A binder for this site on a histidine triad (HIT) family protein must reconcile different kinds of chemistry: a strand edge offering backbone hydrogen bonds, a greasy helix face beside it, and a largely acidic rim.

Target: MAEDCIFCRIVAGDIPGRIVAETDHAVAFLDANPLAPGHTLVVPREHYARLDEIPSDEAADLFGAVHDITDSVEAAVDADAVSIGINDGEAAGQEVPHTHVHLVPRFEGDGGGPFHAINPNSEQPSDAELDEIADAIRDA

Starting minibinder: RPRFTTITATVPAKRPGRRLTFVIIPERKGDSPADLAEGERRFRRVYDALREFASRPDGYRMSHRRQ

Predicted starting complex, target first:
Amino acid sequence: MAEDCIFCRIVAGDIPGRIVAETDHAVAFLDANPLAPGHTLVVPREHYARLDEIPSDEAADLFGAVHDITDSVEAAVDADAVSIGINDGEAAGQEVPHTHVHLVPRFEGDGGGPFHAINPNSEQPSDAELDEIADAIRDA
Amino acid sequence: RPRFTTITATVPAKRPGRRLTFVIIPERKGDSPADLAEGERRFRRVYDALREFASRPDGYRMSHRRQ
């Protein structure tokens, strides 16, 4: 199970990820197919598919990581706000069965609604643009 | 008529005076009272952890990974 999980492989360093922050139990990295510039995922280091599988202290660390990095993500892309959300389970729209918290930067006039109705940005960034955003988050 | 269900958790941000809102979309197995109660039980453990981190005086560390 964990060997087939792309988020576990990113956490382990087995495949490339643009990691922007780490805690004892969590890793934050850029979404490679972002809904908006700076779209960031924060995941537990251990492979938990569902929210209620996460031990209380690891969940607290996960949400602490989100709490800490949100301002940096917002600043790095000069966003007006950040939507923070979780799709918990396949029927809720979870595509990778490893819990991940979405941080989606929001811009005035982006046409989207709340977390479940974000209007995707159609332009995909280059690798160089992703590298620049990752550096900006790390330095903010 | 079925309605979209979300779970919302709002906590104080690290910066004073700012709040963060987490939106959680639970997996929908069905609309029975038992299914909804199960969804709320699953969320409560995580929501309690959110509140715990907001009250910790020093229990949290960040590091940056350099390329």
């Amino acid at each position: 199970m964990a060997e087939d999980c792309i988020f576990c492989r990113i956490v382990a360093g087995d495949i490339p990820g643009r990691i922007v922050a780490e805690t004892d139990h969590a890793v934050a990295f850029l979404d490679a197919n972002p809904l908006a510039p700076g779209h960031t995922l924060v995941v537990p280091r251990e492979h938990y598919a569902r929210l209620d599988e996460i031990p209380s202290d690891e969940a607290a660390d996960l949400f602490g990581a989100v709490h800490d990095i949100t301002d940096s993500v917002e600043a790095a892309v000069d966003a007006d706000a950040v939507s923070i959300g979780i799709n918990d389970g396949e029927a809720a729209g979870q595509e990778v069965p490893h819990t991940h918290v979405h941080l989606v930067p929001r811009f005035e006039g982006d046409g989207g609604g709340p977390f479940h109705a974000i209007n995707p940005n159609s332009e995909q960034p280059s690798d160089a643009e992703l590298d620049e955003i990752a550096d900006a988050i790390r330095d903010a | 008529r079925p309605r979209f269900t979300t779970i919302t958790a709002t906590v104080p941000a690290k910066r004073p005076g700012r709040r963060l809102t987490f939106v959680i979309i639970p997996e929908r197995k069905g609309d029975s009272p038992a299914d909804l109660a199960e969804g709320e039980r699953r969320f409560r453990r995580v929501y309690d952890a959110l509140r715990e981190f907001a009250s910790r005086p020093d229990g949290y560390r960040m590091s940056h990974r350099r390329q």

Every structure and binding verdict here comes from computation, not measurement. The binder pairs its second strand with target I84 to D88 and lays its helix across target F63. All mutations are in the binder, and each mutant is built on and compared with the reference, the best design so far.

## Mutant 1

Q: Does R15A/F53Y outperform the reference in predicted binding?

A: No, it underperforms. Loop residue R15 gives up its salt bridge to target D71, while helix residue F53, lying against target F63, gains a hydroxyl. The mutant cannot be placed reliably, and either change could be responsible.

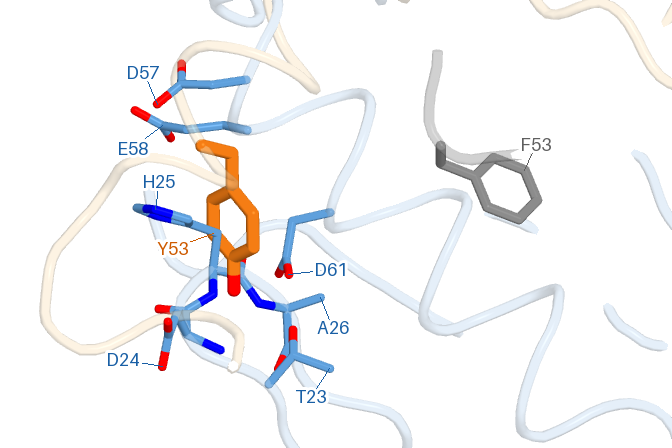
F53Y overlaid on the reference pose, with the old side chain gray, the new orange, and target residues, including D57, E58 and D61, blue. The close-ups each come from a single predicted structure, whose polar contacts are dashed; only those that persist from model to model count as bonds in the text.

## Mutant 2

Q: Is binding lost with I25W?

A: Yes, predicted binding declines. Binder I25 pairs with the target strand and touches target A92, F115 and H116. Tryptophan may be too bulky here, though its placement is uncertain.

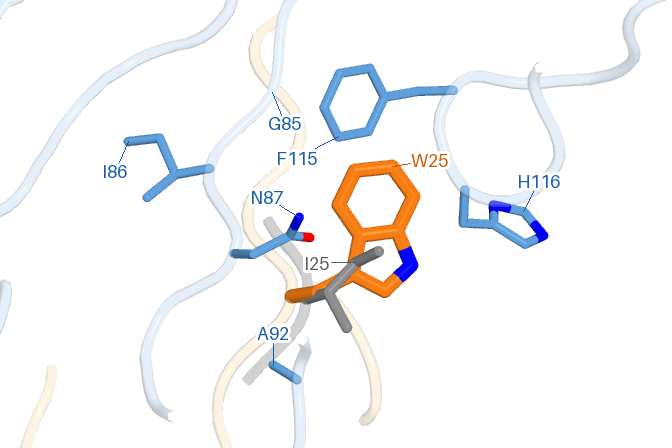
I25W beside target A92, F115 and H116.

## Mutant 3

Q: Please excuse the basic question, but what does P12S do to affinity?

A: It reduces predicted affinity. In the first strand, P12 hydrogen-bonds through its backbone to target H67. Serine could too, so proline's rigidity may matter, but no dependable pose confirms this.

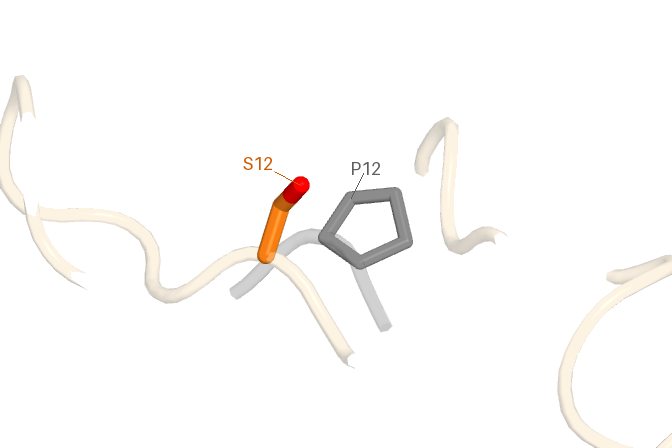
P12S, with no target residue near enough to draw.

## Mutant 4

Q: Does P26L beat the reference in predicted binding?

A: Yes, by far, and it becomes the reference. In the pairing strand, proline only grazes target D88 and A92. Leucine rests against D88, and binder I24 now reaches target F63. Removing proline plausibly lets the strand settle better.

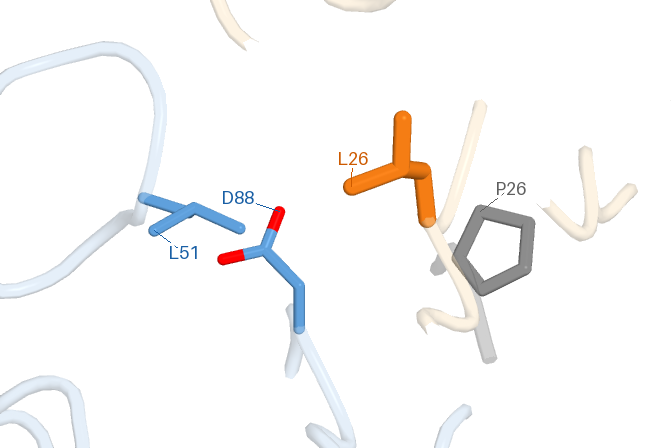
P26L beside target L51 and D88.

## Mutant 5

Q: Is binding lost with E27A?

A: Yes, predicted binding declines. At the strand's end, alanine keeps the backbone bonds but loses glutamate's hydrogen bonds to the backbone of target E90 and A91, which probably anchor this end.

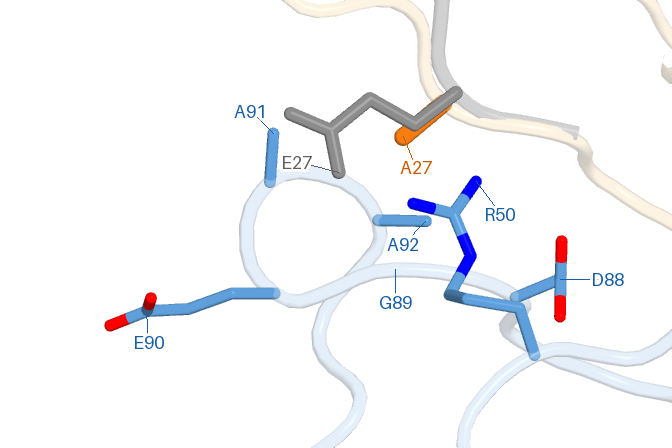
E27A beside target D88, E90 and A91.

## Mutant 6

Q: What does R45K do to affinity?

A: It leaves predicted affinity about level and is not kept. Either positive side chain reaches from the binder helix to hydrogen-bond with the backbone of target D52.

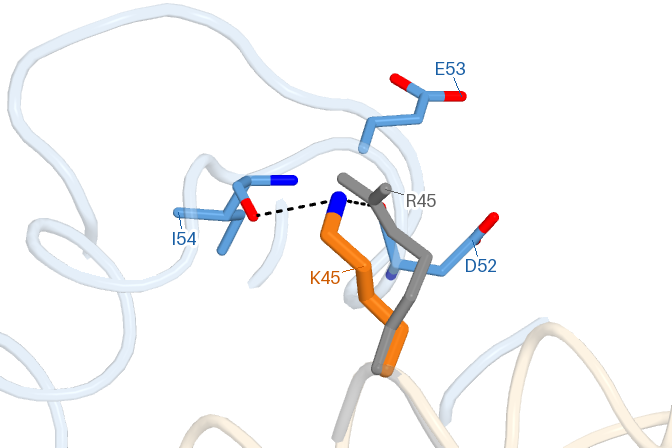
R45K beside target D52, E53 and I54.

## Mutant 7

Q: Does K14R/R15V outperform the reference in predicted binding?

A: No, it falls far short. In the reference loop, K14 touches target H67 and D68, and R15 touches target D71. Valine removes a positive charge near these acids, but without a trustworthy pose the cause stays open.

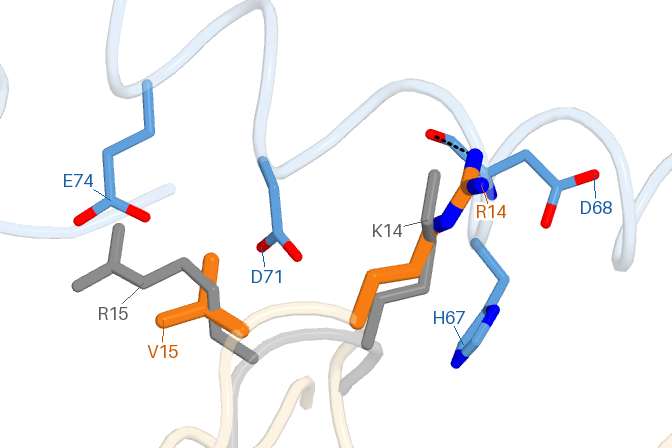
K14R/R15V beside target H67, D68 and D71.

## Mutant 8

Q: Is binding lost with R42A/E52R?

A: Yes, predicted binding drops sharply, leaving no reliable pose. The binder helix loses R42's salt bridge to target D52, and its E52, which hydrogen-bonds to target S56, reverses charge. The effects cannot be separated.

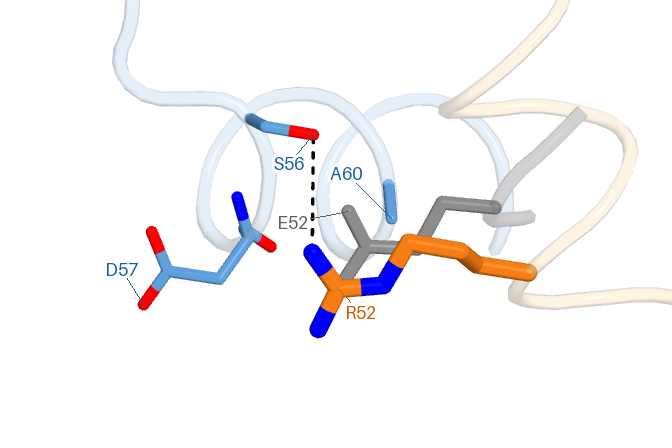
E52R beside target S56, D57 and A60.

## Mutant 9

Q: How does L20Y/F53Y affect affinity?

A: It greatly reduces predicted affinity. Binder L20 nestles against target H67, T70 and I84, and binder F53 against target F63 and G64. Larger, more polar tyrosines may crowd this patch, though the arrangement is unresolved.

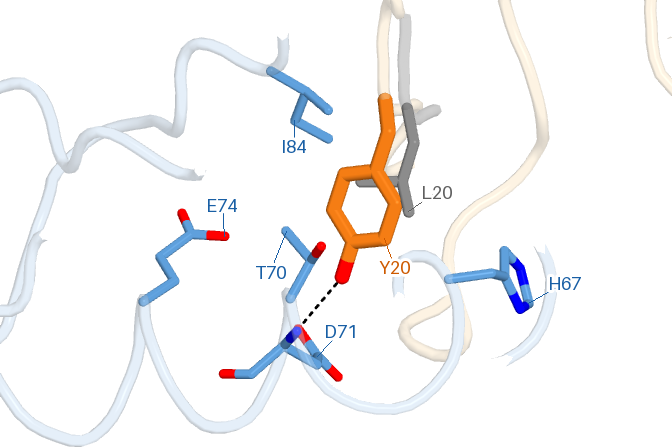
L20Y beside target H67, T70 and I84.

## Mutant 10

Q: Does V23W surpass the reference in predicted binding?

A: No, it trails badly. Strand pairing survives, and contact spreads from target F115 to its neighbours P114 and H116. However, binder I25 loses H116, suggesting that the large ring displaces useful packing.

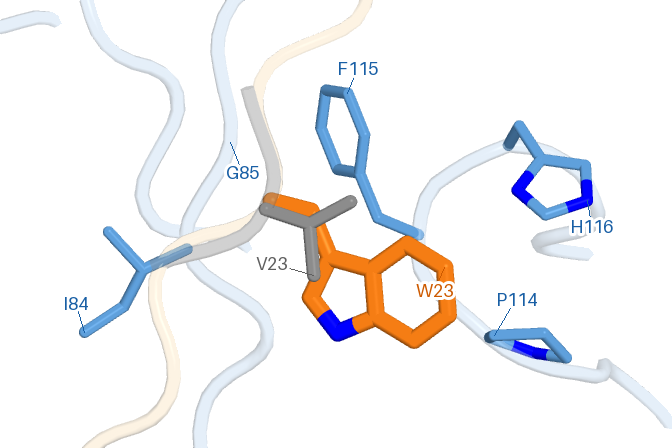
V23W beside target P114, F115 and H116.

## Mutant 11

Q: Is binding lost with I25R?

A: Yes, predicted binding declines. Arginine adds a hydrogen bond to target H116, but binder I24 leaves target F63. Together with I25W, this suggests that a compact, branched residue suits this strand position.

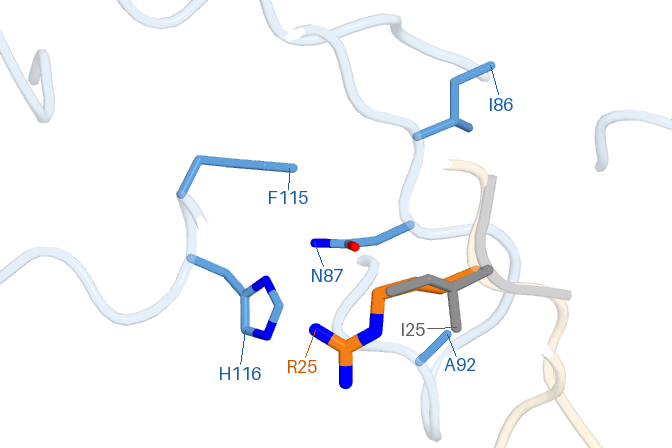
I25R beside target I86, F115 and H116.

## Mutant 12

Q: What does R18E do to affinity?

A: Predicted affinity hardly moves, and R18 stays. This loop residue's salt bridge with target E74 becomes a meeting of like charges, so that bridge probably contributes little.

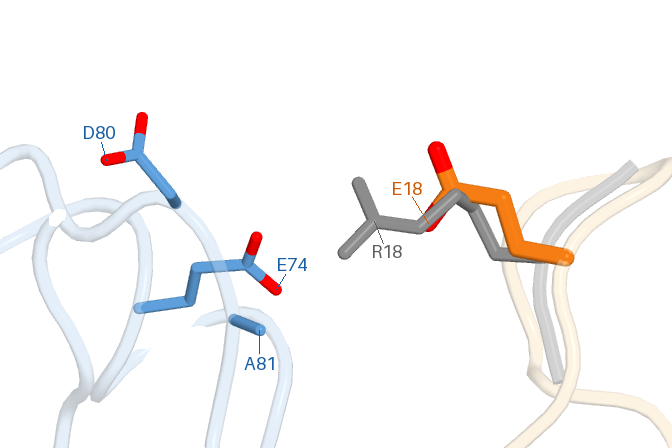
R18E beside target E74, D80 and A81.

## Mutant 13

Q: Does I25M/L50Y outperform the reference in predicted binding?

A: No, it does far worse. Methionine adds contact with target F115, and tyrosine on the helix touches target F63 as leucine does. Binder I24 loses F63, perhaps through crowding, but neither mutation is isolated.

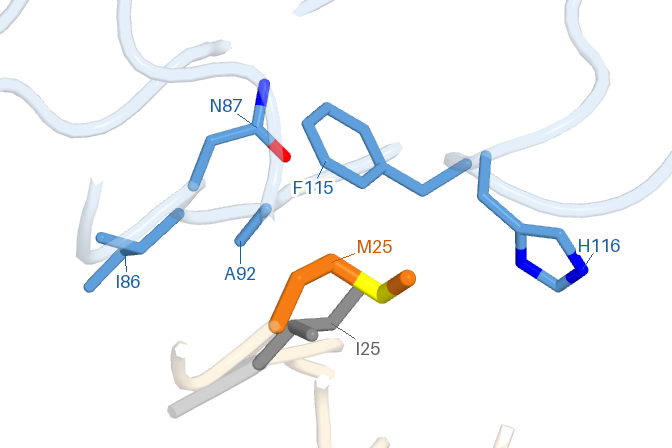
I25M beside target A92, F115 and H116.

## Mutant 14

Q: Is binding lost with K14R?

A: Yes, predicted binding falls steeply. Arginine keeps lysine's contacts with target H67 and D68, so these do not explain the drop. This loop mutation alone could account for the K14R/R15V result.

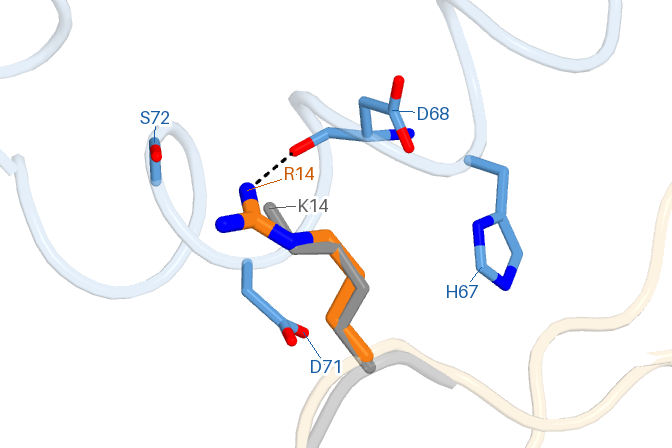
K14R beside target H67, D68 and D71.

## Mutant 15

Q: What does R45K/E52L do to affinity?

A: It raises predicted affinity, and both mutations join the reference. Leucine trades glutamate's hydrogen bond to target S56 for wider packing across target S56, D57 and A60. Lysine adds a bond to the backbone of target I54. Since R45K alone is neutral, leucine probably drives the gain, possibly with lysine's help.

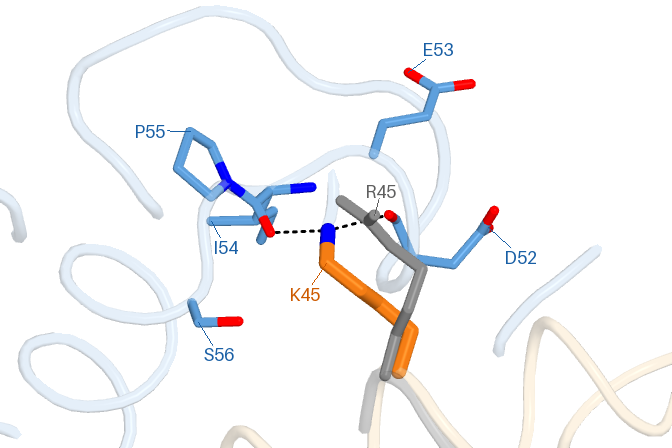
R45K beside target D52, I54 and S56.

## Mutant 16

Q: Does L20F beat the reference in predicted binding?

A: No, it fares much worse and finds no convincing pose. Leucine's niche among target H67, T70 and I84 may be too tight for a ring, consistent with L20Y/F53Y.

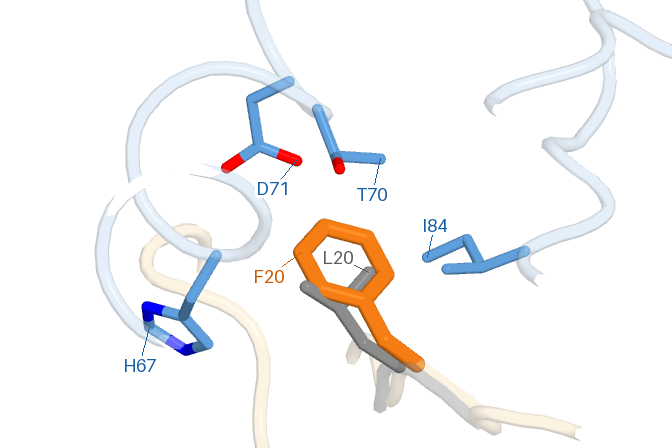
L20F beside target H67, T70 and I84.

## Mutant 17

Q: Is binding lost with L52Y/F53E?

A: Yes, predicted binding declines severely, and the pose is uncertain. Tyrosine adds bulk near target A60, while glutamate replaces the ring covering target F63 and G64. Burying a charge is probably costly, but either mutation may contribute.

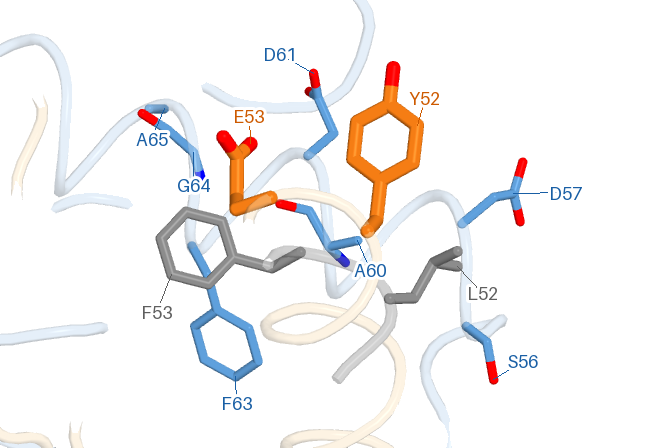
L52Y/F53E overlaid on the reference pose, beside target A60, F63 and G64.

## Mutant 18

Q: How does P57F affect affinity?

A: It raises predicted affinity and is carried forward. In the loop after the binder helix, proline makes no lasting contact, whereas phenylalanine lies against target H67, plausibly extending the packed surface. Binder I25 also regains target A92, although some other contacts lapse.

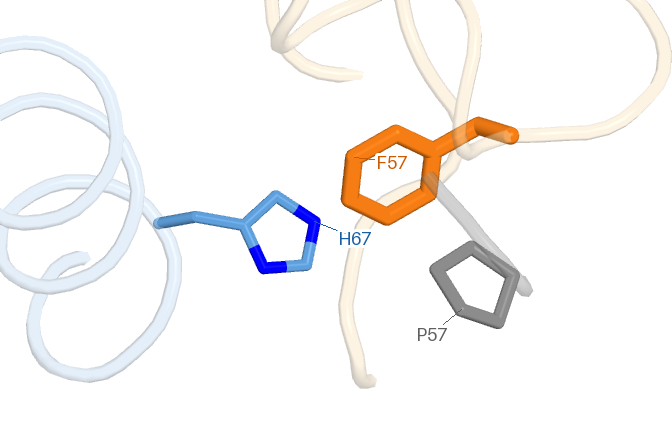
P57F beside target H67, with the old binder overlaid on the new pose.

## Mutant 19

Q: Does P33G outperform the reference in predicted binding?

A: No, they perform alike, and P33 stays. Neither residue at this helix position steadily touches the target, which probably explains the tolerance.

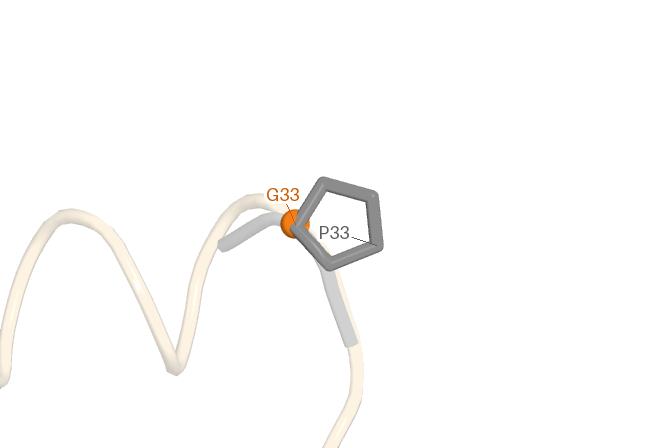
P33G, with no target residue near enough to draw.

## What the predictions favor

The best design carries P26L/R45K/E52L/P57F and is predicted to bind far better than the start, with a confidently modelled interface.

Final sequence: RPRFTTITATVPAKRPGRRLTFVIILERKGDSPADLAEGERRFRKVYDALRLFASRFDGYRMSHRRQ

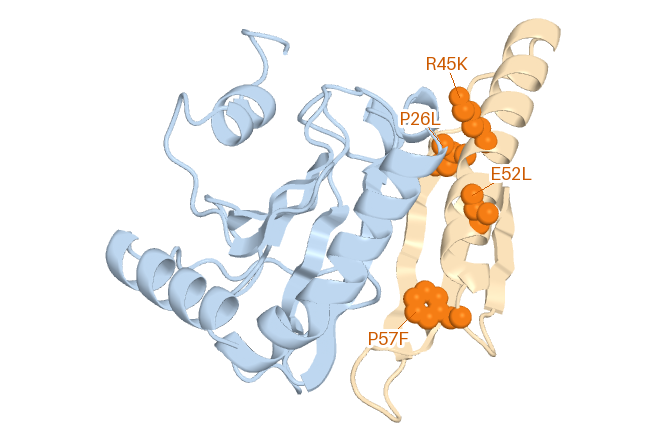
The final complex, with the target pale blue, the binder pale orange and the mutated side chains as orange spheres.

The predictions favor a binder strand whose V23, I25 and E27 pair with target I84, I86 and D88. They prefer compact, branched side chains at 23 and 25, leucine over proline at 26, and glutamate at 27 to reach the target backbone.

Alongside, binder L20, F22, L50 and F53 form a hydrophobic cover over the target helix around F63 and H67, which binder L52 and F57 extend. At the acidic rim, the favored design keeps K14 by target D68 and R42 by target D52, while binder positions 18, 33 and 45 tolerate the substitutions tried.

The changes to avoid in the binder are aromatic bulk at 20, 23 or 25, arginine at 14 or 25, serine at 12, and probably polar groups at 53, though those appear only in double mutants. Fit seems to matter more here than added contacts.